# Editing a nanobody against a Pseudothermotoga HD-GYP protein

The target is an HD-GYP domain-containing protein from Pseudothermotoga sp.

Target sequence: MVKHPVNDVLKSTCEVIRYHHERWDGKGYPDGLKGTEIPLSARIVKLADVFDALTSDRCYRNAYSPEGAIEIMKSDADAFDPEILELFLKRTFFMFLERRKQGESHKTKSVSD

Starting nanobody, numbered sequentially: QVQLQESGGGLVQPGGSLRLSCAASGRTSSVKNMSWFRQAPGKEREFVATAILESGKTFYADSVQGRFTVSRDNAKNTVYLQMNSLKPEDTAVYYCAIVVLGPSGGIYHYWGQGTQVTVSS

Backbone model:
């Protein structure tokens, strides 16, 4: 039996499309999957999708602050796989630290009196 | 269903202060955050501030940082926007909103009806 790489990618895409609205606590849709019943790809995409939706301009409002979006997600942590949420938060935190350091590096090269 | 009601808007001189309120009612167990947006005539709704109710963390747009403060009272279902050092550019309808990551999936906003703030001499 030969597995095609294209078939694996298509299955993952279909799983994301169907299940990225499932909630870790089982209160999502369409099937009400709970915990690890939710395909891993869908659990990962859910985090990125929610963060992107909050931090992008929309026709009815402009974006939330990225820091605010993170805290909104943490306030409903039961919607997310806790291990994936932790990794997402660590990665996002480092991205904000790097941006802050870049902004402050201008200050460290101040000209002497 | 969650209903949001803003109050406290009005006319104020430049440099003055106002305090807005947003009260939530209905299924308030899902209310874990509250945000303020504002909309000036002919413009899009602009983010102003977010409060996280359990942690008390707050976040502000750059244009209002240091002048506006979000707080909440012990009732848990009401947040306030204290607006100090008001400028004519702050003139807008101010809306409160909550974001729900709910059972219907995705992200949903509940919006209030808005309260007018006019900063004018």
């Amino acid at each position: 039996m030969v597995k095609h790489p294209v078939n694996d990618v298509l299955k993952s895409t279909c799983e994301v499309i169907r299940y990225h609205h499932e909630r870790w606590d089982g209160k999502g849709y369409p099937d009400g999957l709970k915990g690890t019943e939710i395909p891993l790809s869908a659990r990962i995409v859910k985090l990125a999708d929610v963060f992107d939706a909050l931090t992008s301009d929309r026709c009815y409002r402009n974006a939330y602050s990225p820091e605010g979006a993170i805290e909104i997600m943490k306030s409903d942590a039961d919607a997310f796989d806790p291990e994936i949420l932790e990794l997402f938060l660590k990665r996002t935190f480092f991205m904000f630290l790097e941006r802050r350091k870049q902004g402050e590096s201008h200050k460290t090269k101040s000209v002497s009196d | 269903q969650v209903q949001l009601q803003e109050s406290g808007g009005g006319l104020v001189q430049p440099g003055g202060s106002l305090r807005l309120s947003c009260a939530a009612s209905g299924r308030t167990s899902s209310v874990k955050n509250m945000s303020w947006f504002r909309q000036a005539p002919g413009k899009e709704r602009e983010f102003v501030a977010t409060a996280i109710l359990e942690s008390g963390k707050t976040f502000y747009a750059d244009s209002v940082q240091g002048r506006f403060t979000v707080s909440r009272d012990n009732a848990k279902n009401t947040v306030y926007l204290q607006m100090n050092s008001l400028k004519p550019e702050d003139t807008a309808v101010y809306y409160c909103a909550i974001v729900v990551l709910g059972p219907s999936g995705g992200i949903y906003h509940y919006w209030g009806q808005g309260t007018q703030v006019t900063v004018s001499s």

All structures and outcomes here come from comparing computed models, not from measurements.

## Mutant 1: Phe59Thr and Gly105Phe

The binder's Phe59, in CDR2, rests against the target's Glu67, Gly68 and Glu71, while Gly105, in CDR3, grazes His21 and Tyr29. Modeling suggests that with both edits the binder loses affinity.

Phe105 gains packing on the target's His21 and a backbone hydrogen bond to Tyr29. However, the smaller Thr59 misses Glu71, and the binder's Lys57 loses its salt bridge to that glutamate. These losses may outweigh the gains. The starting design remains the current lead.

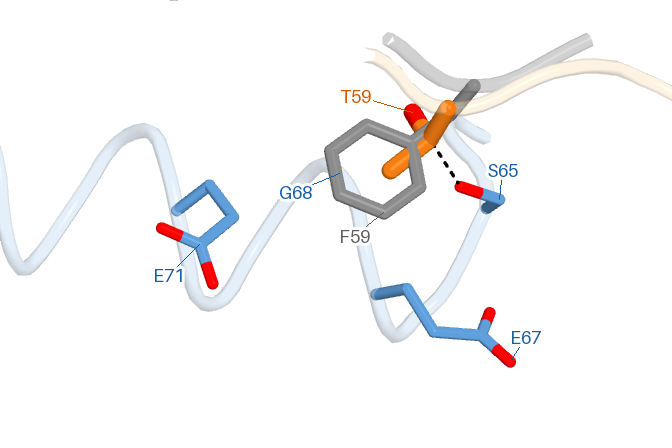
Phe59Thr near target Glu67, Gly68 and Glu71, with the old side chain gray, the new one orange and target residues blue. Throughout, dashed lines are the polar contacts of just the one model drawn; a bond that most other predictions lack is treated as absent in the text.

## Mutant 2: Val99Leu and Pro103Gly

Both sit in CDR3: Val99 packs against the target's Leu54, Tyr64 and Ile72, and Pro103 brushes Lys27, Gly28 and Tyr29. In this variant, the predicted interaction is roughly preserved.

Leu99 keeps the target's Leu54 and Tyr64 but loses Ile72, and Gly103 makes only glancing contacts. Staying hydrophobic at 99 may be enough. Neither edit is kept.

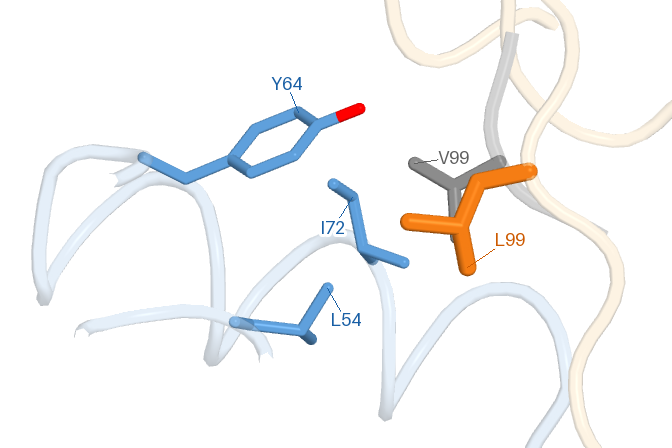
Val99Leu beside target Leu54, Tyr64 and Ile72.

## Mutant 3: Thr50Tyr and Gly105Ile

Thr50, in CDR2, sits against the target's Ile72, and Gly105 lies at the edge of the interface. Next to the current lead, this variant is predicted to bind far worse.

The model finds no reliable binding arrangement. A tyrosine ring may not fit where threonine meets the target's helix, though Ile105 could also be responsible. Both edits are dropped.

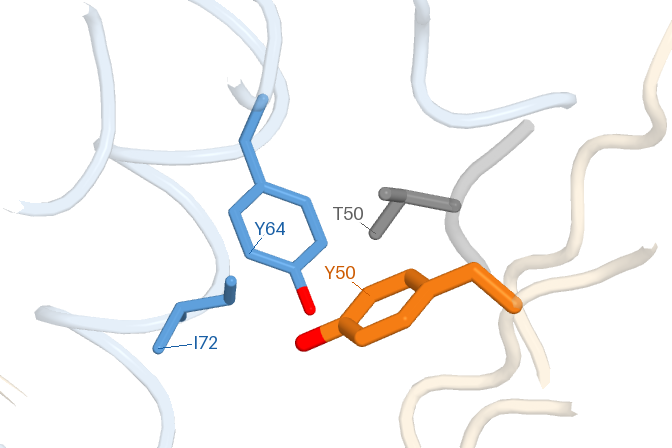
Thr50Tyr with target Tyr64 and Ile72.

## Mutant 4: Glu54Lys

Glu54, in CDR2, has no lasting contact with the target. Given this charge reversal, the model expects essentially unaltered binding.

Lys54 finds no partner either, which probably explains why its charge matters so little. The current lead stands.

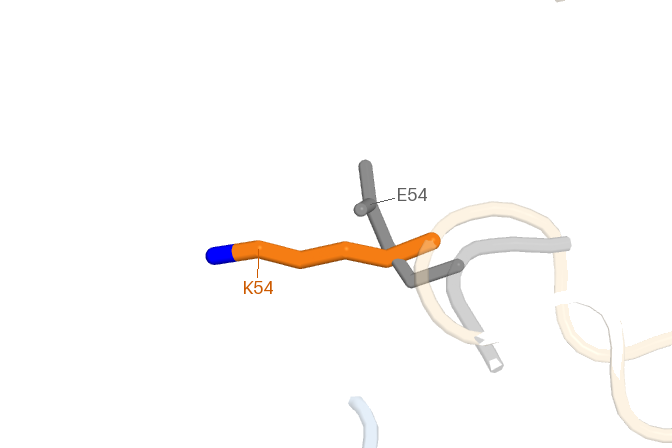
Glu54Lys, with no target residue close enough to draw.

## Mutant 5: Ile52Asn

Ile52, in CDR2, leans on the target's Glu71 and Ile72. When asparagine is modeled there, the complex is stabilized.

Asn52 hydrogen-bonds to both the side chain and backbone of the target's Glu71, and packs on Ser75. The binder's Asn33 also gains a hydrogen bond to Ser75. This polar stretch of helix seems to suit an amide better than a hydrocarbon, even though Lys57 loses its salt bridge. This becomes the current lead.

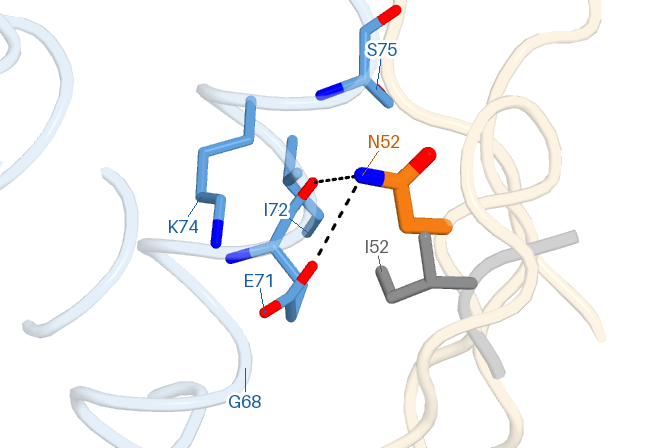
Ile52Asn near target Glu71, Ile72 and Ser75.

## Mutant 6: Glu54Lys and Phe59His

In the current lead, Glu54 now touches the target's Ser75, and Phe59 lies against Ser65 and Glu67. The model's verdict on the pair is improved binding.

His59 keeps a ring against the target's Glu67 and adds a hydrogen bond to Ser65, which phenylalanine's side chain cannot make. Lys54 only skims Ser75. Histidine is the likelier contributor, but it is not tested alone. Both edits carry forward.

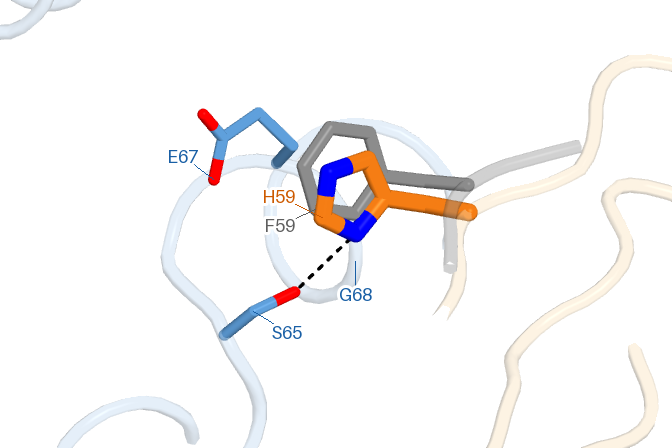
Phe59His beside target Ser65, Glu67 and Gly68.

## Mutant 7: Leu101Tyr and Gly105Asn

Leu101, in CDR3, nestles against the target's Val50, Asp76 and Phe80, and its backbone hydrogen-bonds to Arg23. Gly105 just reaches His21. Modeling suggests that the binder loses much of its affinity with these edits.

No convincing complex emerges. Tyrosine may be too bulky for the leucine's niche, but its effect cannot be separated from that of Asn105. Neither is kept.

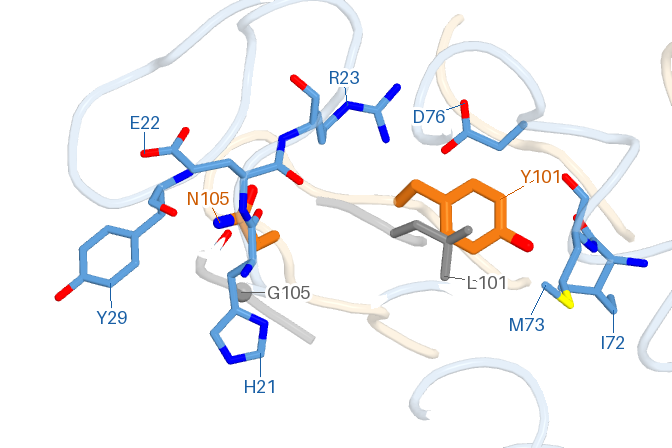
Leu101Tyr and Gly105Asn laid onto the current lead's pose, near target His21, Arg23, Tyr29, Met73 and Asp76.

## Mutant 8: Asn52Lys and Gly102Ala

Asn52 hydrogen-bonds to the target's Glu71 and touches Ser75, while Gly102, in CDR3, makes no regular contact. In this variant, the predicted interaction is greatly weakened.

The model cannot place the binder with confidence. Lysine may fail to reproduce the amide's short-range bonding, or alanine may restrict a turn that needs glycine. The current lead is unchanged.

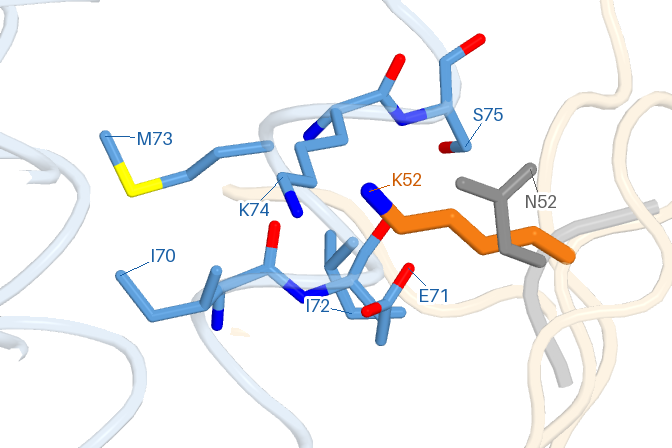
Asn52Lys laid onto the current lead's pose, near target Glu71, Lys74 and Ser75.

## Mutant 9: Leu101Phe

This edit changes only the leucine that contacts the target's Arg23, Val50, Asp76 and Phe80. Compared with the current lead, the variant is predicted to bind far worse.

Phe101 reaches the target's Ile72 and Met73 but loses Phe80. Farther off, the binder's Phe37 and Arg45 stop packing on Arg61, and its His109 loses a hydrogen bond to Tyr64. The larger ring apparently shifts how the whole binder sits. Leucine stays.

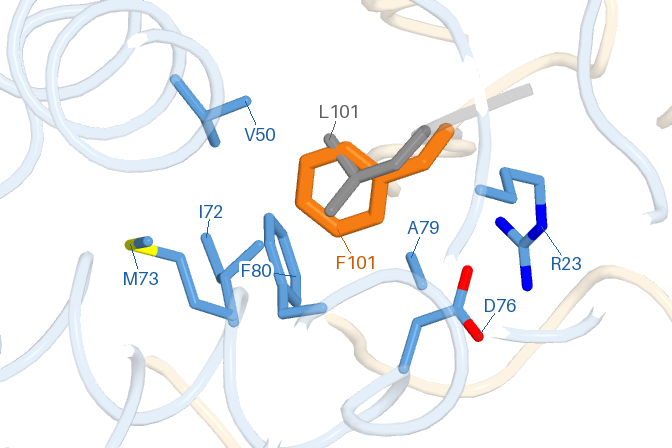
Leu101Phe among target Val50, Ile72, Met73, Asp76 and Phe80.

## Mutant 10: Gly105Phe and Ile107Thr

Gly105 grazes the target's His21, and Ile107, also in CDR3, covers Val50, Ala53 and Leu54. Given both edits, the model expects about the same binding.

Phe105 only brushes the target's His21 and Tyr29, while Thr107 retains just Leu54. The contacts do not explain why shedding this hydrophobic packing costs so little. Neither edit is adopted.

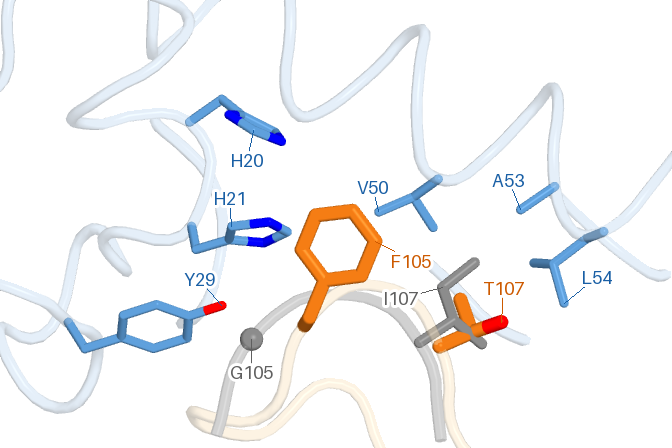
Ile107Thr and Gly105Phe with target His21, Tyr29, Val50, Ala53 and Leu54.

## Mutant 11: Lys32Val

Lys32, in CDR1, packs on the target's Ser75 and forms a salt bridge with Asp76, close to the like-charged Arg23. When valine is modeled in its place, the complex is strongly destabilized.

No dependable binding mode is found. Valine has neither the reach nor the charge to pair with the target's Asp76, so the salt bridge probably matters more than any repulsion from Arg23. Lysine stays.

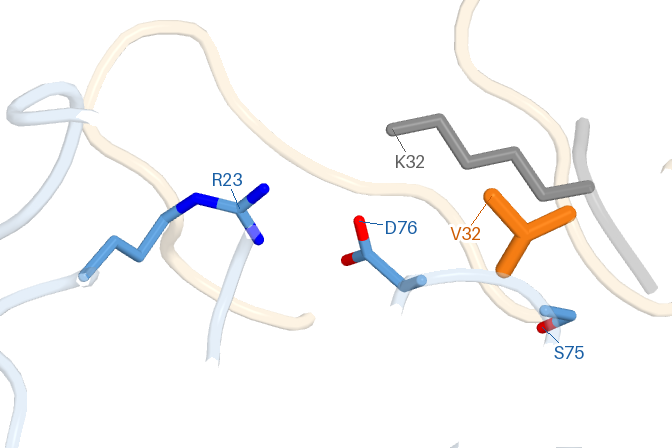
Lys32Val laid onto the current lead's pose, near target Arg23, Ser75 and Asp76.

## Mutant 12: Asn52Arg and Leu101Val

Asn52 bonds to the target's Glu71, and Leu101 sits among Val50, Asp76 and Phe80. The model's result for this pair is impaired binding.

Arg52 forms a salt bridge with the target's Glu71 but also brings its positive charge near Lys74. The shorter Val101 keeps Asp76 and Phe80 and trades Val50 for Ala79. Either charge repulsion or looser packing could account for the loss. Both edits are discarded.

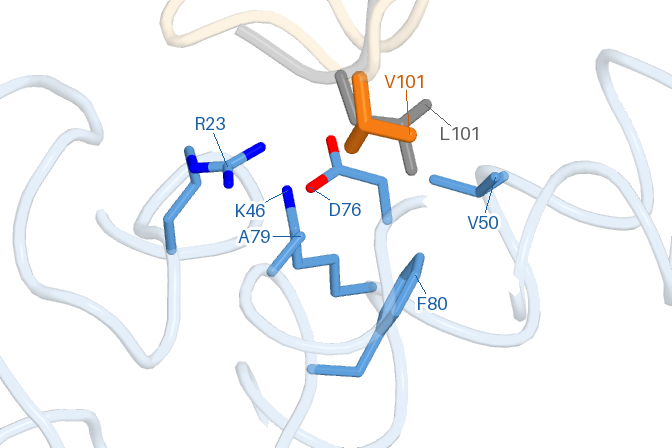
Leu101Val near target Val50, Asp76, Ala79 and Phe80.

## Mutant 13: Asn52Thr and Leu101Phe

The same two binder residues change, one facing the target's Glu71 and Ser75, the other its Arg23, Val50, Asp76 and Phe80. Modeling suggests a large loss of affinity.

Thr52 still touches the target's Glu71 and Ser75 but makes no hydrogen bond. Phe101 again exchanges Phe80 for Ile72 and Met73, and now loses the backbone bond to Arg23. Leu101Phe alone already causes a large predicted drop, so threonine's share is unclear. The current lead holds.

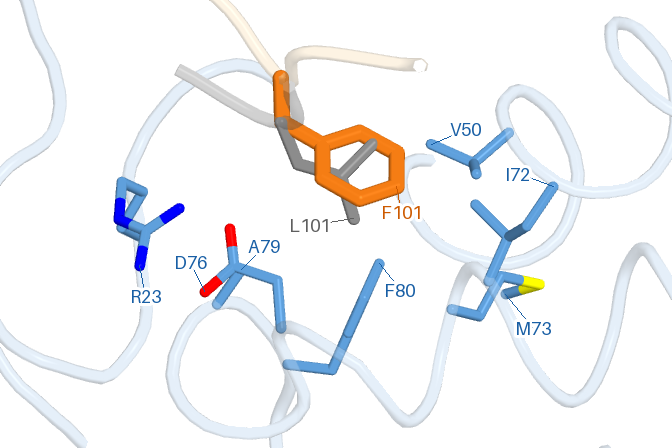
Leu101Phe with target Arg23, Ile72, Met73 and Phe80.

## Mutant 14: Lys57Arg

Lys57, in CDR2, lies against the target's Glu71. In the arginine variant, the predicted interaction is essentially preserved.

Arg57 makes the same contact without adding a salt bridge, so the two long, basic side chains look interchangeable here. The edit is not kept.

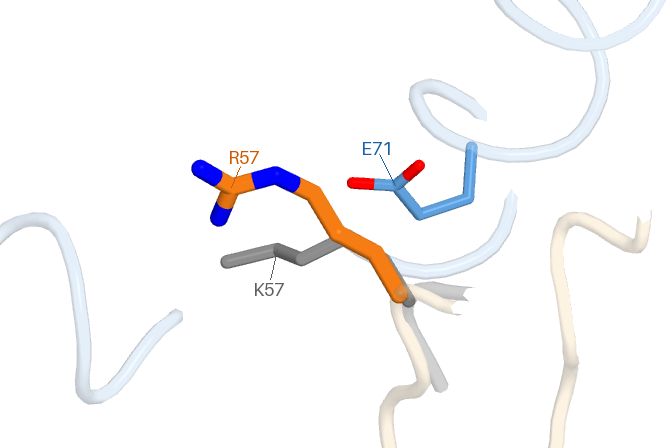
Lys57Arg beside target Glu71.

## Mutant 15: Asn33Ser and Thr50Arg

Asn33, in CDR1, touches the target's Ile72 and hydrogen-bonds to Ser75. Thr50 packs against Gly68 and Ile72. Next to the current lead, this variant is expected to bind far worse.

The model settles on no trustworthy arrangement. As in mutant 3, a large residue at 50 may crowd the helix, but serine could also be too short to reach the target's Ser75. Both edits are dropped.

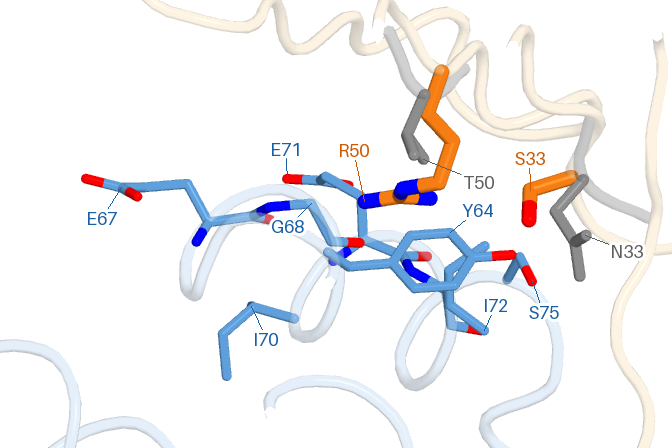
Thr50Arg and Asn33Ser laid onto the current lead's pose, near target Gly68, Ile72 and Ser75.

## Mutant 16: Pro103Lys and His109Glu

In CDR3, Pro103 skims the target's Lys27, Gly28 and Tyr29, while His109 packs on Tyr64 and hydrogen-bonds to it. Given these edits, the model expects improved binding.

Glu109 switches to a hydrogen bond with the target's Tyr60 and a salt bridge with Arg61. Lys103 merely brushes Tyr29. The new charge pair is the most plausible cause, although neither edit is tested alone. Both join the current lead.

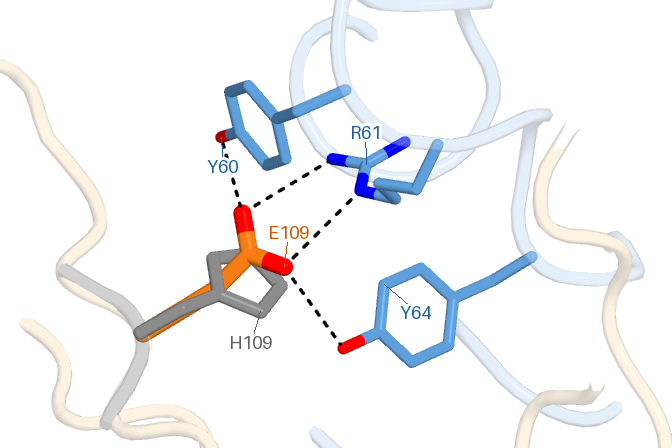
His109Glu near target Tyr60, Arg61 and Tyr64.

## Mutant 17: Asn52Ile

This edit restores the starting residue where Asn52 hydrogen-bonds to the side chain and backbone of the target's Glu71. When the reversion is modeled, the complex is destabilized.

Ile52 packs on the target's Glu71, Ile72 and Ser75 but cannot make those bonds, and the binder's Asn33 loses its bond to Ser75. Together with mutant 5, this suggests that hydrogen bonding is worth more here than extra hydrophobic contact. Asparagine stays.

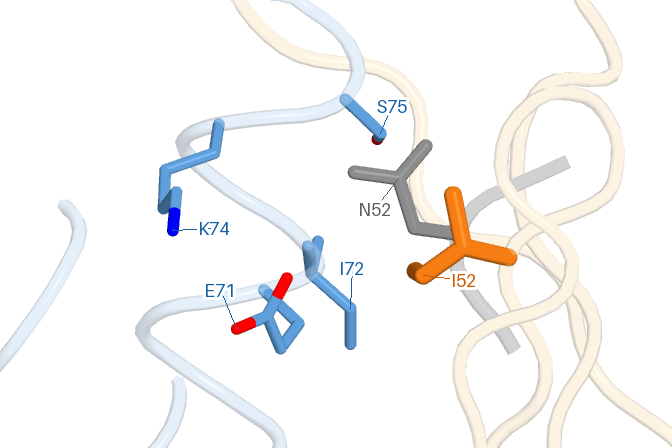
Asn52Ile near target Glu71, Ile72 and Ser75.

## Mutant 18: Val99Thr

Val99 rests against the target's Leu54 and Ile72. For the similarly shaped threonine, the model returns roughly unaltered binding.

Thr99 keeps the target's Ile72, gives up Leu54 and hydrogen-bonds to Tyr64, while the binder's Gly106 loses its backbone bond to His21. The gains and losses may simply cancel. Valine stays.

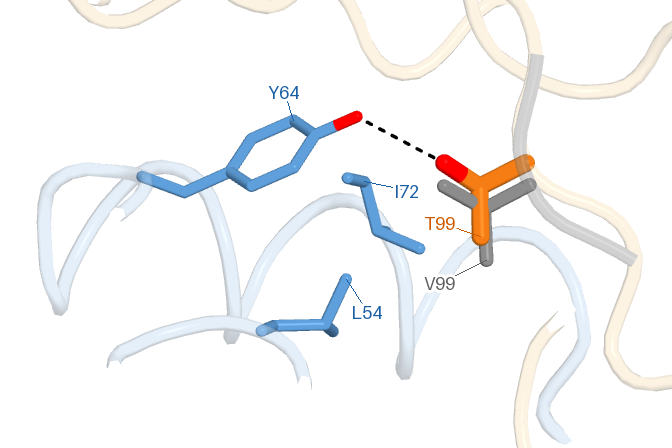
Val99Thr beside target Leu54, Tyr64 and Ile72.

## What this target wants from a binder

The best design overall is mutant 16, carrying Ile52Asn, Glu54Lys, Phe59His, Pro103Lys and His109Glu. It is predicted to bind far better than the starting nanobody, with a confidently modeled interface.

Final sequence: QVQLQESGGGLVQPGGSLRLSCAASGRTSSVKNMSWFRQAPGKEREFVATANLKSGKTHYADSVQGRFTVSRDNAKNTVYLQMNSLKPEDTAVYYCAIVVLGKSGGIYEYWGQGTQVTVSS

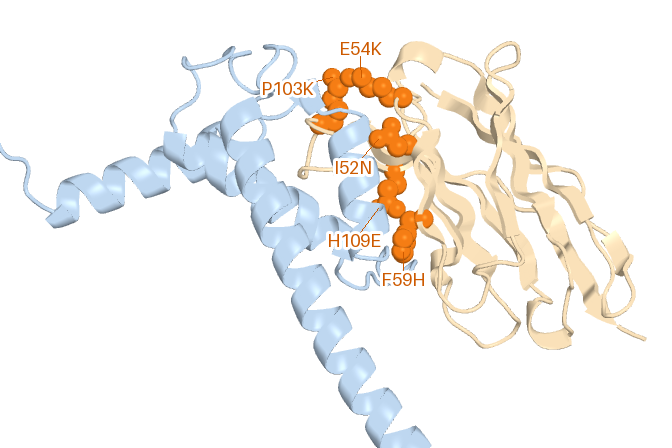
The final complex, with the target pale blue, the binder pale orange and side chains that differ from the start as orange spheres.

The predictions favor polar partners along the target's surface from Ser65 to Asp76. The clearest are the binder's Asn52, bonding to Glu71, and Lys32, pairing with Asp76. Asn33 facing Ser75, His59 facing Ser65, and Glu109 facing Tyr60 and Arg61 fit the same picture of matched bonds and charges, though none is tested alone.

At binder position 101, the predictions favor leucine, a medium-sized aliphatic residue that reaches the target's Phe80. The binder's Val99 and Ile107 cover the hydrophobic patch around Leu54, but seem more forgiving, as do positions 54, 57 and 103. Its framework residues Phe37, Arg45, Phe47 and Trp111 contact the target from Tyr60 to Ser65 and are never varied.

The models argue against an aromatic ring at 101, valine at 32 and isoleucine at 52. Long basic residues at 52 and bulky ones at 50 also look risky, although that evidence comes only from paired edits.